# Reshaping a nanobody against a barstar-domain protein

The target is a Niveibacterium protein containing a barstar (barnase inhibitor) domain, and the sequence shown may be only one domain of it.

Target sequence: MSPFQASAGLNGVFRCTTEQATALQRAAEQRRYITAAIDLPRDVSPPTIFEGFASAMRFPEWFGNNWDALADCLSDLSWLDEEGYLIILRGCGRAFPKHEGNWAMLMDILKESAAFWQREGVPFCVLVDEGPQDLPPLPIT

The binder is a nanobody of 113 residues, numbered sequentially along the chain rather than by an antibody scheme.

Starting design: DVQLVESGGGLVQPGGSLRLSCAASESISRFRIMAWYRQGPGEQRELVAVIYSRGSTYYADSVKGRFTISRDNAKNMVYLLMSNLRPEDTAVYYCNRIPKGPWGQGTQVTVSS

In silico complex, binder last:
């Protein structure tokens, strides 16, 4: 039984294995969550980050392509109107410490978004596929 | 739910200026994204301008350089300063939490030819 099938949902930013990401993606789709898979390059450049999120989460044409706009969009998502959100970040590798400025900014935004949605009672889970060890592992329920 | 009331519209000559106001029934600091839309005669409603929580903005190409969106969270107000108005700017203008209904009554702007 997956966390999405047994409980109200999961909020946070977690590292996971590829097998866990695949299983949770399937479970989230069965519950009609928005699922978004985003492939990030090792340099984690801001334009690539913004394009990845805008494409995978269907940001409207007015998306401003900056960190402020990303944070606000992730704490809005009203164009999607779903029961929950699962975001899977892939392709990041072990280079994250080398690019810690942009990575730290992205992680801060995602953690703030998860906290916002937790207060709103909406599941919002970010999985970093094979992510760095400083992220908490996906909890097993 | 928040209620949004638009005002400040009117009749203006081409090249003129108007400032539209949007009053919210509760604090807009909880609404990270605010926007102005417009709907001309026989047209679909279109986005005009967006303002994000920290003040970054976006403008439709048709109004760039002529319109300025701003917000005052302490007064629960969003503004649209329109300059160098053209006949094609004639429309009912609406303020909203992007991109969500219900819509208010709007405020009519008419630019006389």
């Amino acid at each position: 039984m997956s966390p999405f099938q047994a409980s109200a949902g999961l909020n946070g930013v977690f590292r996971c294995t590829t097998e866990q990401a695949t299983a949770l993606q399937r479970a989230a789709e069965q519950r009609r969550y928005i699922t978004a898979a985003i492939d990030l390059p090792r340099d984690v450049s801001p334009p690539t980050i913004f394009e990845g999120f805008a494409s995978a989460m269907r940001f409207p044409e007015w998306f401003g392509n900056n960190w402020d706009a990303l944070a606000d969009c992730l704490s809005d998502l009203s164009w999607l109107d779903e029961e929950g959100y699962l975001i899977i970040l892939r392709g990041c590798g072990r280079a994250f410490p080398k690019h810690e400025g942009n990575w730290a900014m992205l992680m801060d935004i995602l953690k703030e978004s998860a906290a916002f949605w937790q207060r709103e009672g909406v599941p919002f889970c970010v999985l970093v596929d094979e992510g760095p060890q400083d992220l908490p592992p996906l909890p097993i329920t | 739910d928040v209620q949004l009331v638009e005002s400040g519209g009117g009749l203006v000559q081409p090249g003129g200026s108007l400032r539209l106001s949007c009053a919210a029934s509760e604090s807009i600091s909880r609404f990270r994204i605010m926007a102005w839309y417009r709907q001309g005669p026989g047209e679909q409603r279109e986005l005009v301008a967006v303002i994000y929580s920290r003040g970054s903005t976006y403008y439709a190409d048709s109004v760039k350089g002529r319109f300025t969106i701003s917000r005052d969270n302490a007064k629960n107000m969003v503004y649209l300063l329109m300059s160098n108005l053209r006949p094609e700017d004639t429309a009912v203008y609406y303020c909203n939490r992007i991109p969500k209904g219900p819509w208010g009554q709007g405020t009519q702007v008419t630019v006389s030819s």

The site on the target combines an acidic helix carrying D68, D72 and D76 with neighboring loops that hold W62, G64, S78 and W79. All structures and binding effects here are computational predictions, with no experimental measurements behind them. Each design is built from, and compared with, the current lead, which at first is the starting design.

## The center of CDR2 and its neighbors

Y52L, in the binder's CDR2, is predicted to be very harmful. The original tyrosine hydrogen-bonds to the backbone of target W62 and G64 and rests against W62, A69 and D72. Leucine is shorter and has no polar group, which may explain why the model cannot place this design reliably.

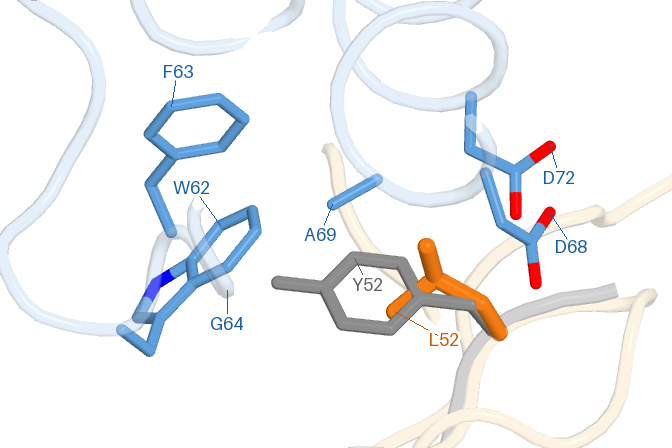
Y52L laid onto the earlier design's pose near target W62, G64, A69 and D72, with the old side chain gray, the new one orange and target residues blue. The close-ups each come from a single predicted structure, whose polar contacts are dashed; a bond that most other predictions lack is treated as absent in the text.

The calculation strongly disfavors Y52W, and no dependable pose emerges. Tryptophan keeps an aromatic surface and a hydrogen-bond donor, but it is wider and holds that donor elsewhere, probably out of reach of the target backbone.

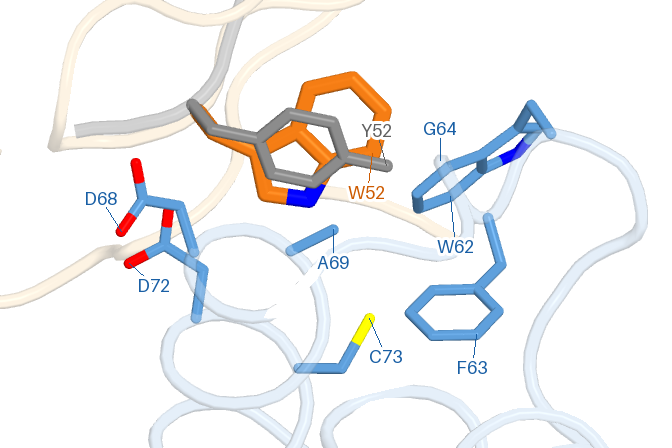
Y52W beside target W62, G64, A69, D72 and C73.

With Y52R, predicted binding is greatly reduced. Arginine might seem a natural partner for an acidic helix, yet the binder's placement becomes uncertain. A flexible, charged chain is apparently a poor substitute for a rigid ring lying against target W62 and A69.

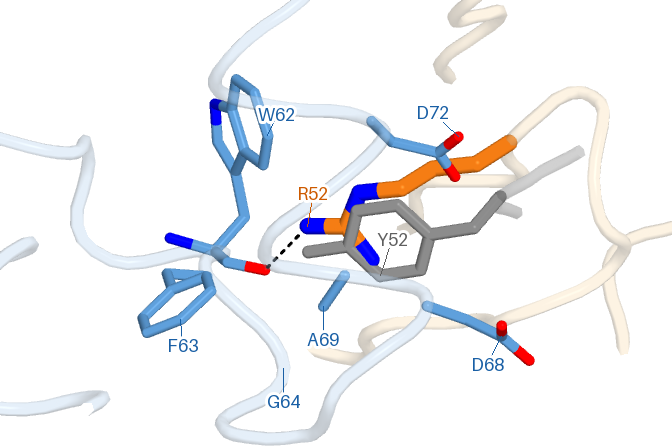
Y52R with target W62, G64, D68, A69 and D72.

One position along, S53A is strongly disfavored by the calculation. Binder S53 hydrogen-bonds to target D72 through both its backbone and its side chain. Alanine removes only the hydroxyl, so the lack of a convincing pose suggests that this small group matters for holding the carboxylate.

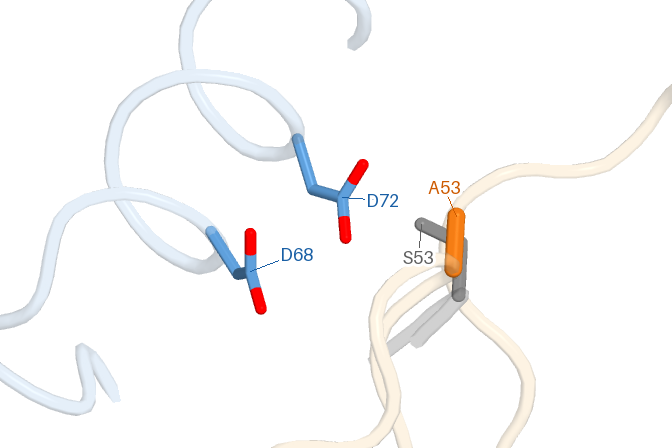
S53A next to target D68 and D72.

S53F is predicted to be harmful, though less severely. It also lacks the hydroxyl for target D72 and also leaves the pose unsettled. The contacts do not explain why the bulky ring costs less than alanine.

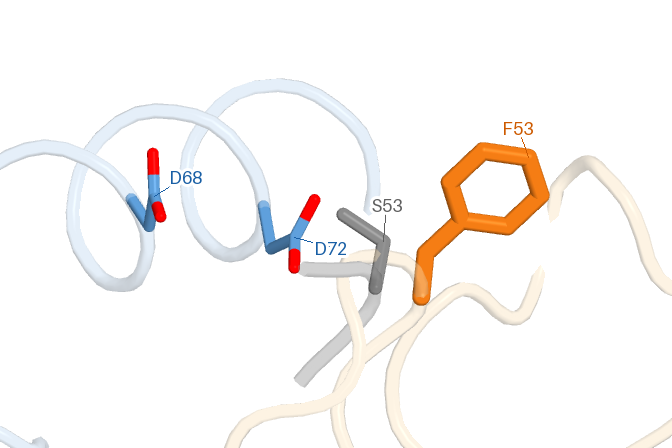
S53F next to target D68 and D72.

Combining R32K and I33F in CDR1 with Y52N greatly reduces predicted binding. In the current lead, binder R32 forms a salt bridge with target D72 and touches S75, while I33 sits against target W62 and D72. The new design has no trustworthy pose. Losing the tyrosine is a plausible cause, given the earlier designs, but the replacements cannot be judged separately.

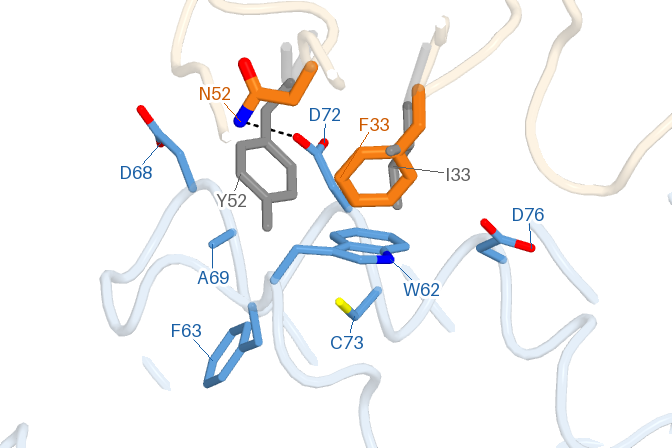
Y52N and I33F among target W62, A69, D72, C73 and D76.

## CDR2 along the W62 loop and D68

V50Y is predicted to be very harmful. The binder's compact V50 lies against target W62, as do L47, I33, Y58 and I98. A tyrosine probably overfills this crowded space, and the model finds no clear way to dock the design.

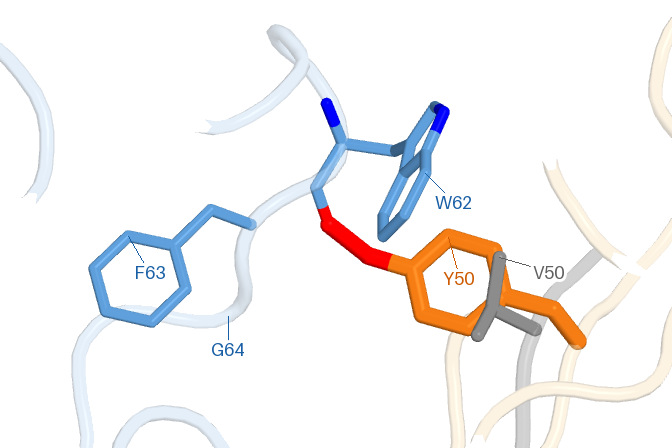
V50Y beside target W62, F63 and G64.

Y58H is favored by the calculation and becomes the current lead. The binder's tyrosine touched target W62, whereas the histidine lies against G64, and binder S56 gains a backbone hydrogen bond to target D68. The smaller ring may let this edge of CDR2 settle more comfortably.

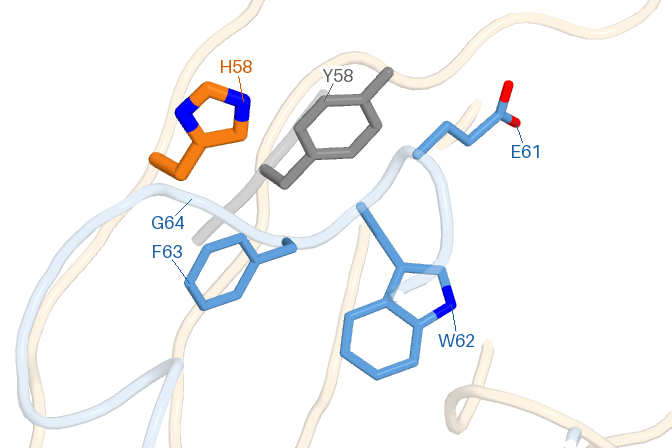
Y58H near target E61, W62, F63 and G64.

Predicted binding falls sharply with S56H. Binder S56 nestles against target D68, hydrogen-bonding through backbone and side chain, while the histidine design cannot be positioned with confidence. One possible reason is that a ring is too bulky for so close an approach.

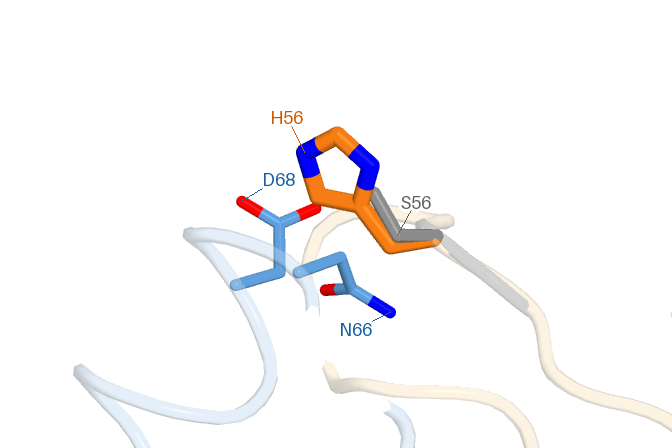
S56H laid onto the earlier design's pose, near target N66 and D68.

Y52F is strongly disfavored by the calculation. In the current lead, the binder's tyrosine touches target G64, D68 and A69 and still bonds to the backbone of W62 and G64. Phenylalanine preserves the ring and drops only the hydroxyl, yet no reliable pose remains. This is the most direct evidence that the hydroxyl helps to anchor the binder.

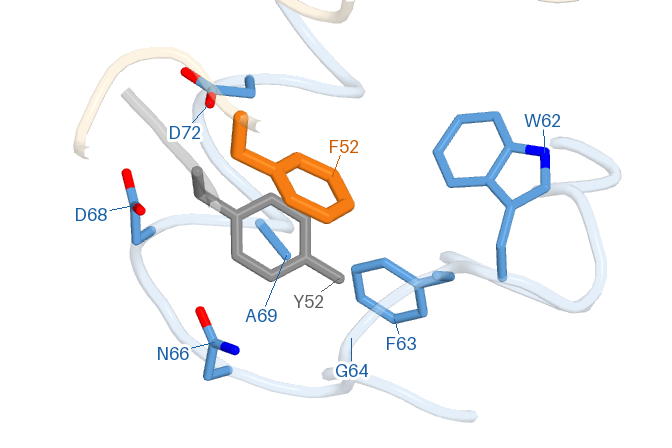
Y52F with target W62, G64, D68, A69 and D72.

## The three loops along the acidic helix

R32K together with I98P and P99G in CDR3 is predicted to be helpful, and all three carry forward in the current lead. Binder K32 still touches target D72 but exchanges arginine's salt bridge there for a hydrogen bond to S75. P98 keeps isoleucine's contact with target W62. G99 loses proline's contact with target D76 and makes no lasting one of its own, while binder K100 gains a salt bridge to D76.

Moving the rigid proline and following it with a flexible glycine may reshape CDR3 to suit this surface, although no single replacement can take the credit. R32K also appeared in a strongly disfavored combination, so a group's outcome says little about each member.

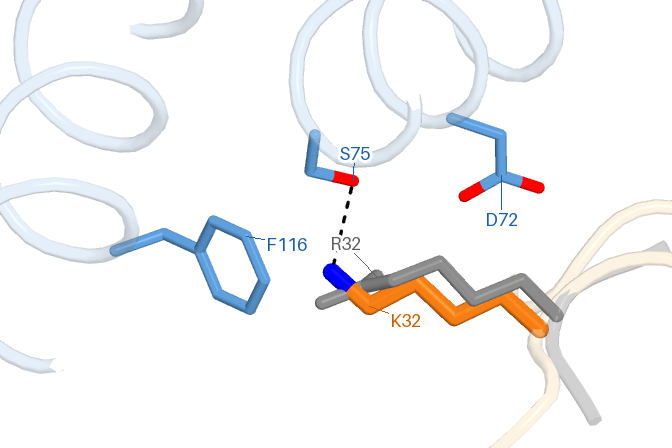
R32K beside target D72, S75 and F116.

Y52I is predicted to be very harmful in this new background. The tyrosine retains its bonds to the target backbone and lies against W62, D68, A69 and D72. Branched, nonpolar isoleucine offers neither a flat face nor a hydroxyl, the likely reason that its pose is unresolved.

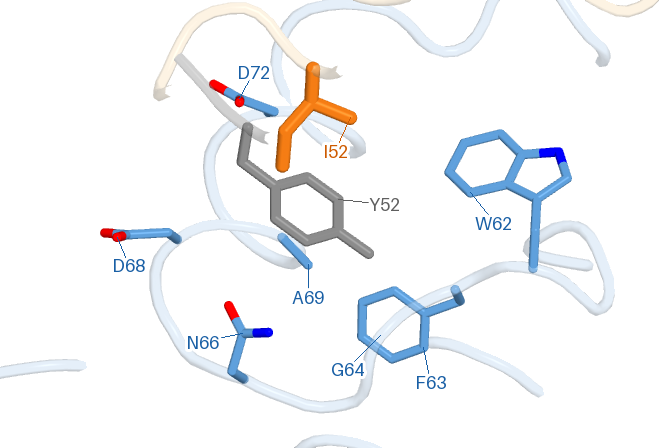
Y52I among target W62, G64, D68, A69 and D72.

With S56D, predicted binding is improved, and this design becomes the current lead. The serine's hydrogen bonds to target D68 disappear, the aspartate only grazes target N66, and the binder shifts. Binder R54 gains a salt bridge to target D68 while giving up one to E112, and I33 gains contact with target C73 and D76. Binder Y52 loses contact with target D68, and H58 with G64.

An acid beside D68 would ordinarily be repelled, so the benefit seems to come from the rearranged interface more than from the aspartate's own contacts. Serine's bonds are evidently dispensable, which fits the idea that histidine's problem was its size.

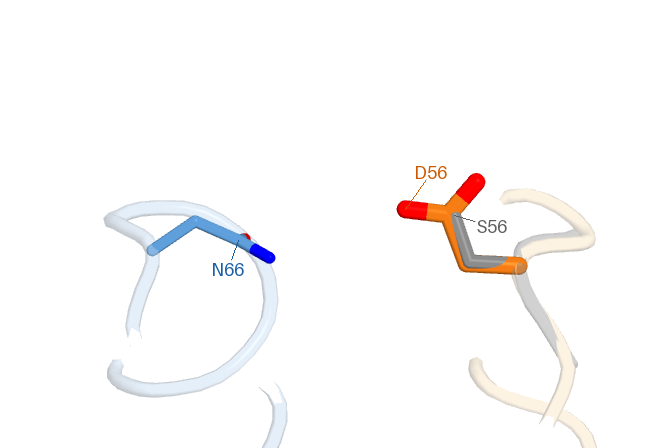
S56D near target N66, with the old binder laid onto the new pose.

H58F leaves predicted binding essentially unchanged, so the current lead keeps its histidine. In the shifted pose, either ring rests on target W62. Histidine's polar atoms therefore seem unnecessary here, and the earlier gain may have come from shedding tyrosine's extra length.

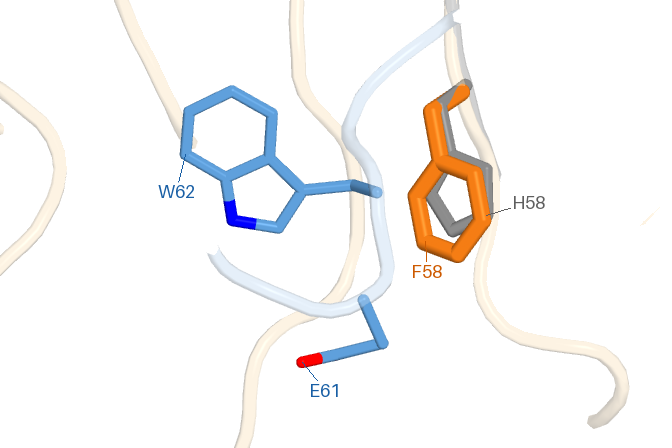
H58F next to target E61 and W62.

## CDR3 and the surface around D76

The combination of V50N, R97H and P98N is strongly disfavored by the calculation. In the current lead, binder V50 touches target W62, and R97 forms a salt bridge with D76, hydrogen-bonds to its backbone and leans on S78. Binder P98 fits against target W62, D76 and W79, with a backbone hydrogen bond to S78.

The new design yields no credible pose. Asparagines put polar groups against the tryptophans, and histidine lacks arginine's reach and dependable charge. Any of these could be responsible.

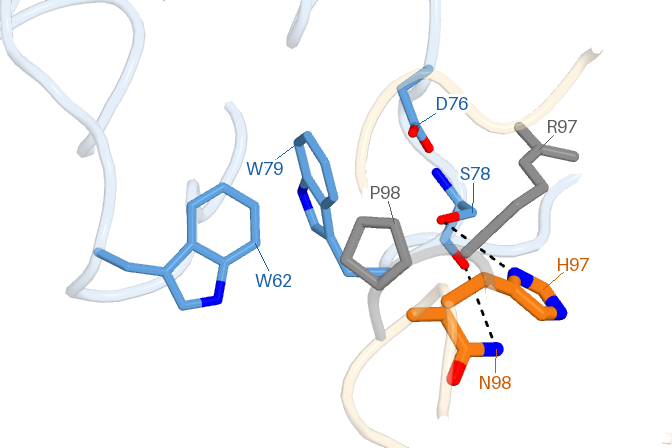
P98N and R97H with target W62, D76, S78 and W79.

P98G on its own greatly reduces predicted binding and leaves the docking uncertain. It removes the ring that meets target W62 and W79 and places a second glycine beside binder G99. Both lost nonpolar contact and a looser loop could contribute.

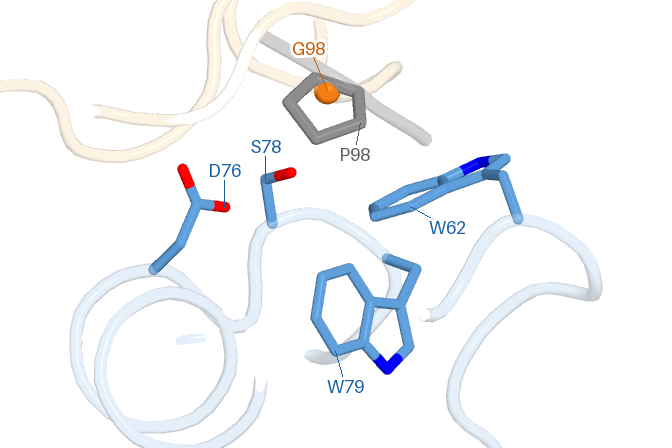
P98G with target W62, D76, S78 and W79.

## What this target wants from a binder

The best design overall is the lead established by S56D, which carries R32K, S56D, Y58H, I98P and P99G. Its predicted binding is greatly improved over the start, with moderate confidence in the modelled interface.

Final design: DVQLVESGGGLVQPGGSLRLSCAASESISRFKIMAWYRQGPGEQRELVAVIYSRGDTHYADSVKGRFTISRDNAKNMVYLLMSNLRPEDTAVYYCNRPGKGPWGQGTQVTVSS

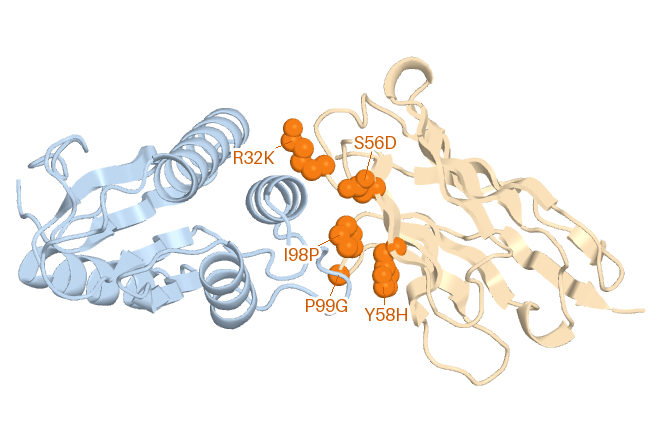
The whole final complex, with the target pale blue, the binder pale orange and side chains that differ from the start as orange spheres.

The predictions favor a core of tyrosine at binder position 52, bonding to the backbone of target W62 and G64, and serine at 53, holding target D72. Around target W62 they favor modest nonpolar side chains, as in binder I33, L47, V50 and P98, with histidine or phenylalanine at 58. Of these, I33 and L47 are supported by modelled contacts but were never replaced alone.

Around this core, the model pairs positive binder residues with target acids: R54 with D68, R97 with D76 and R30 with E120, although none of these is tested in isolation. Binder K32 lies along target D72, S75 and F116. Aspartate is favored at 56, apparently through its effect on the pose, and G99 is supported only in company with K32 and P98.

The calculations argue against replacing binder Y52, even with another aromatic residue, and against removing the hydroxyl at 53. They also disfavor tyrosine at 50, histidine at 56 and glycine at 98. The predicted gains come from adjusting the surrounding positions while leaving the Y52 and S53 hydrogen bonds intact.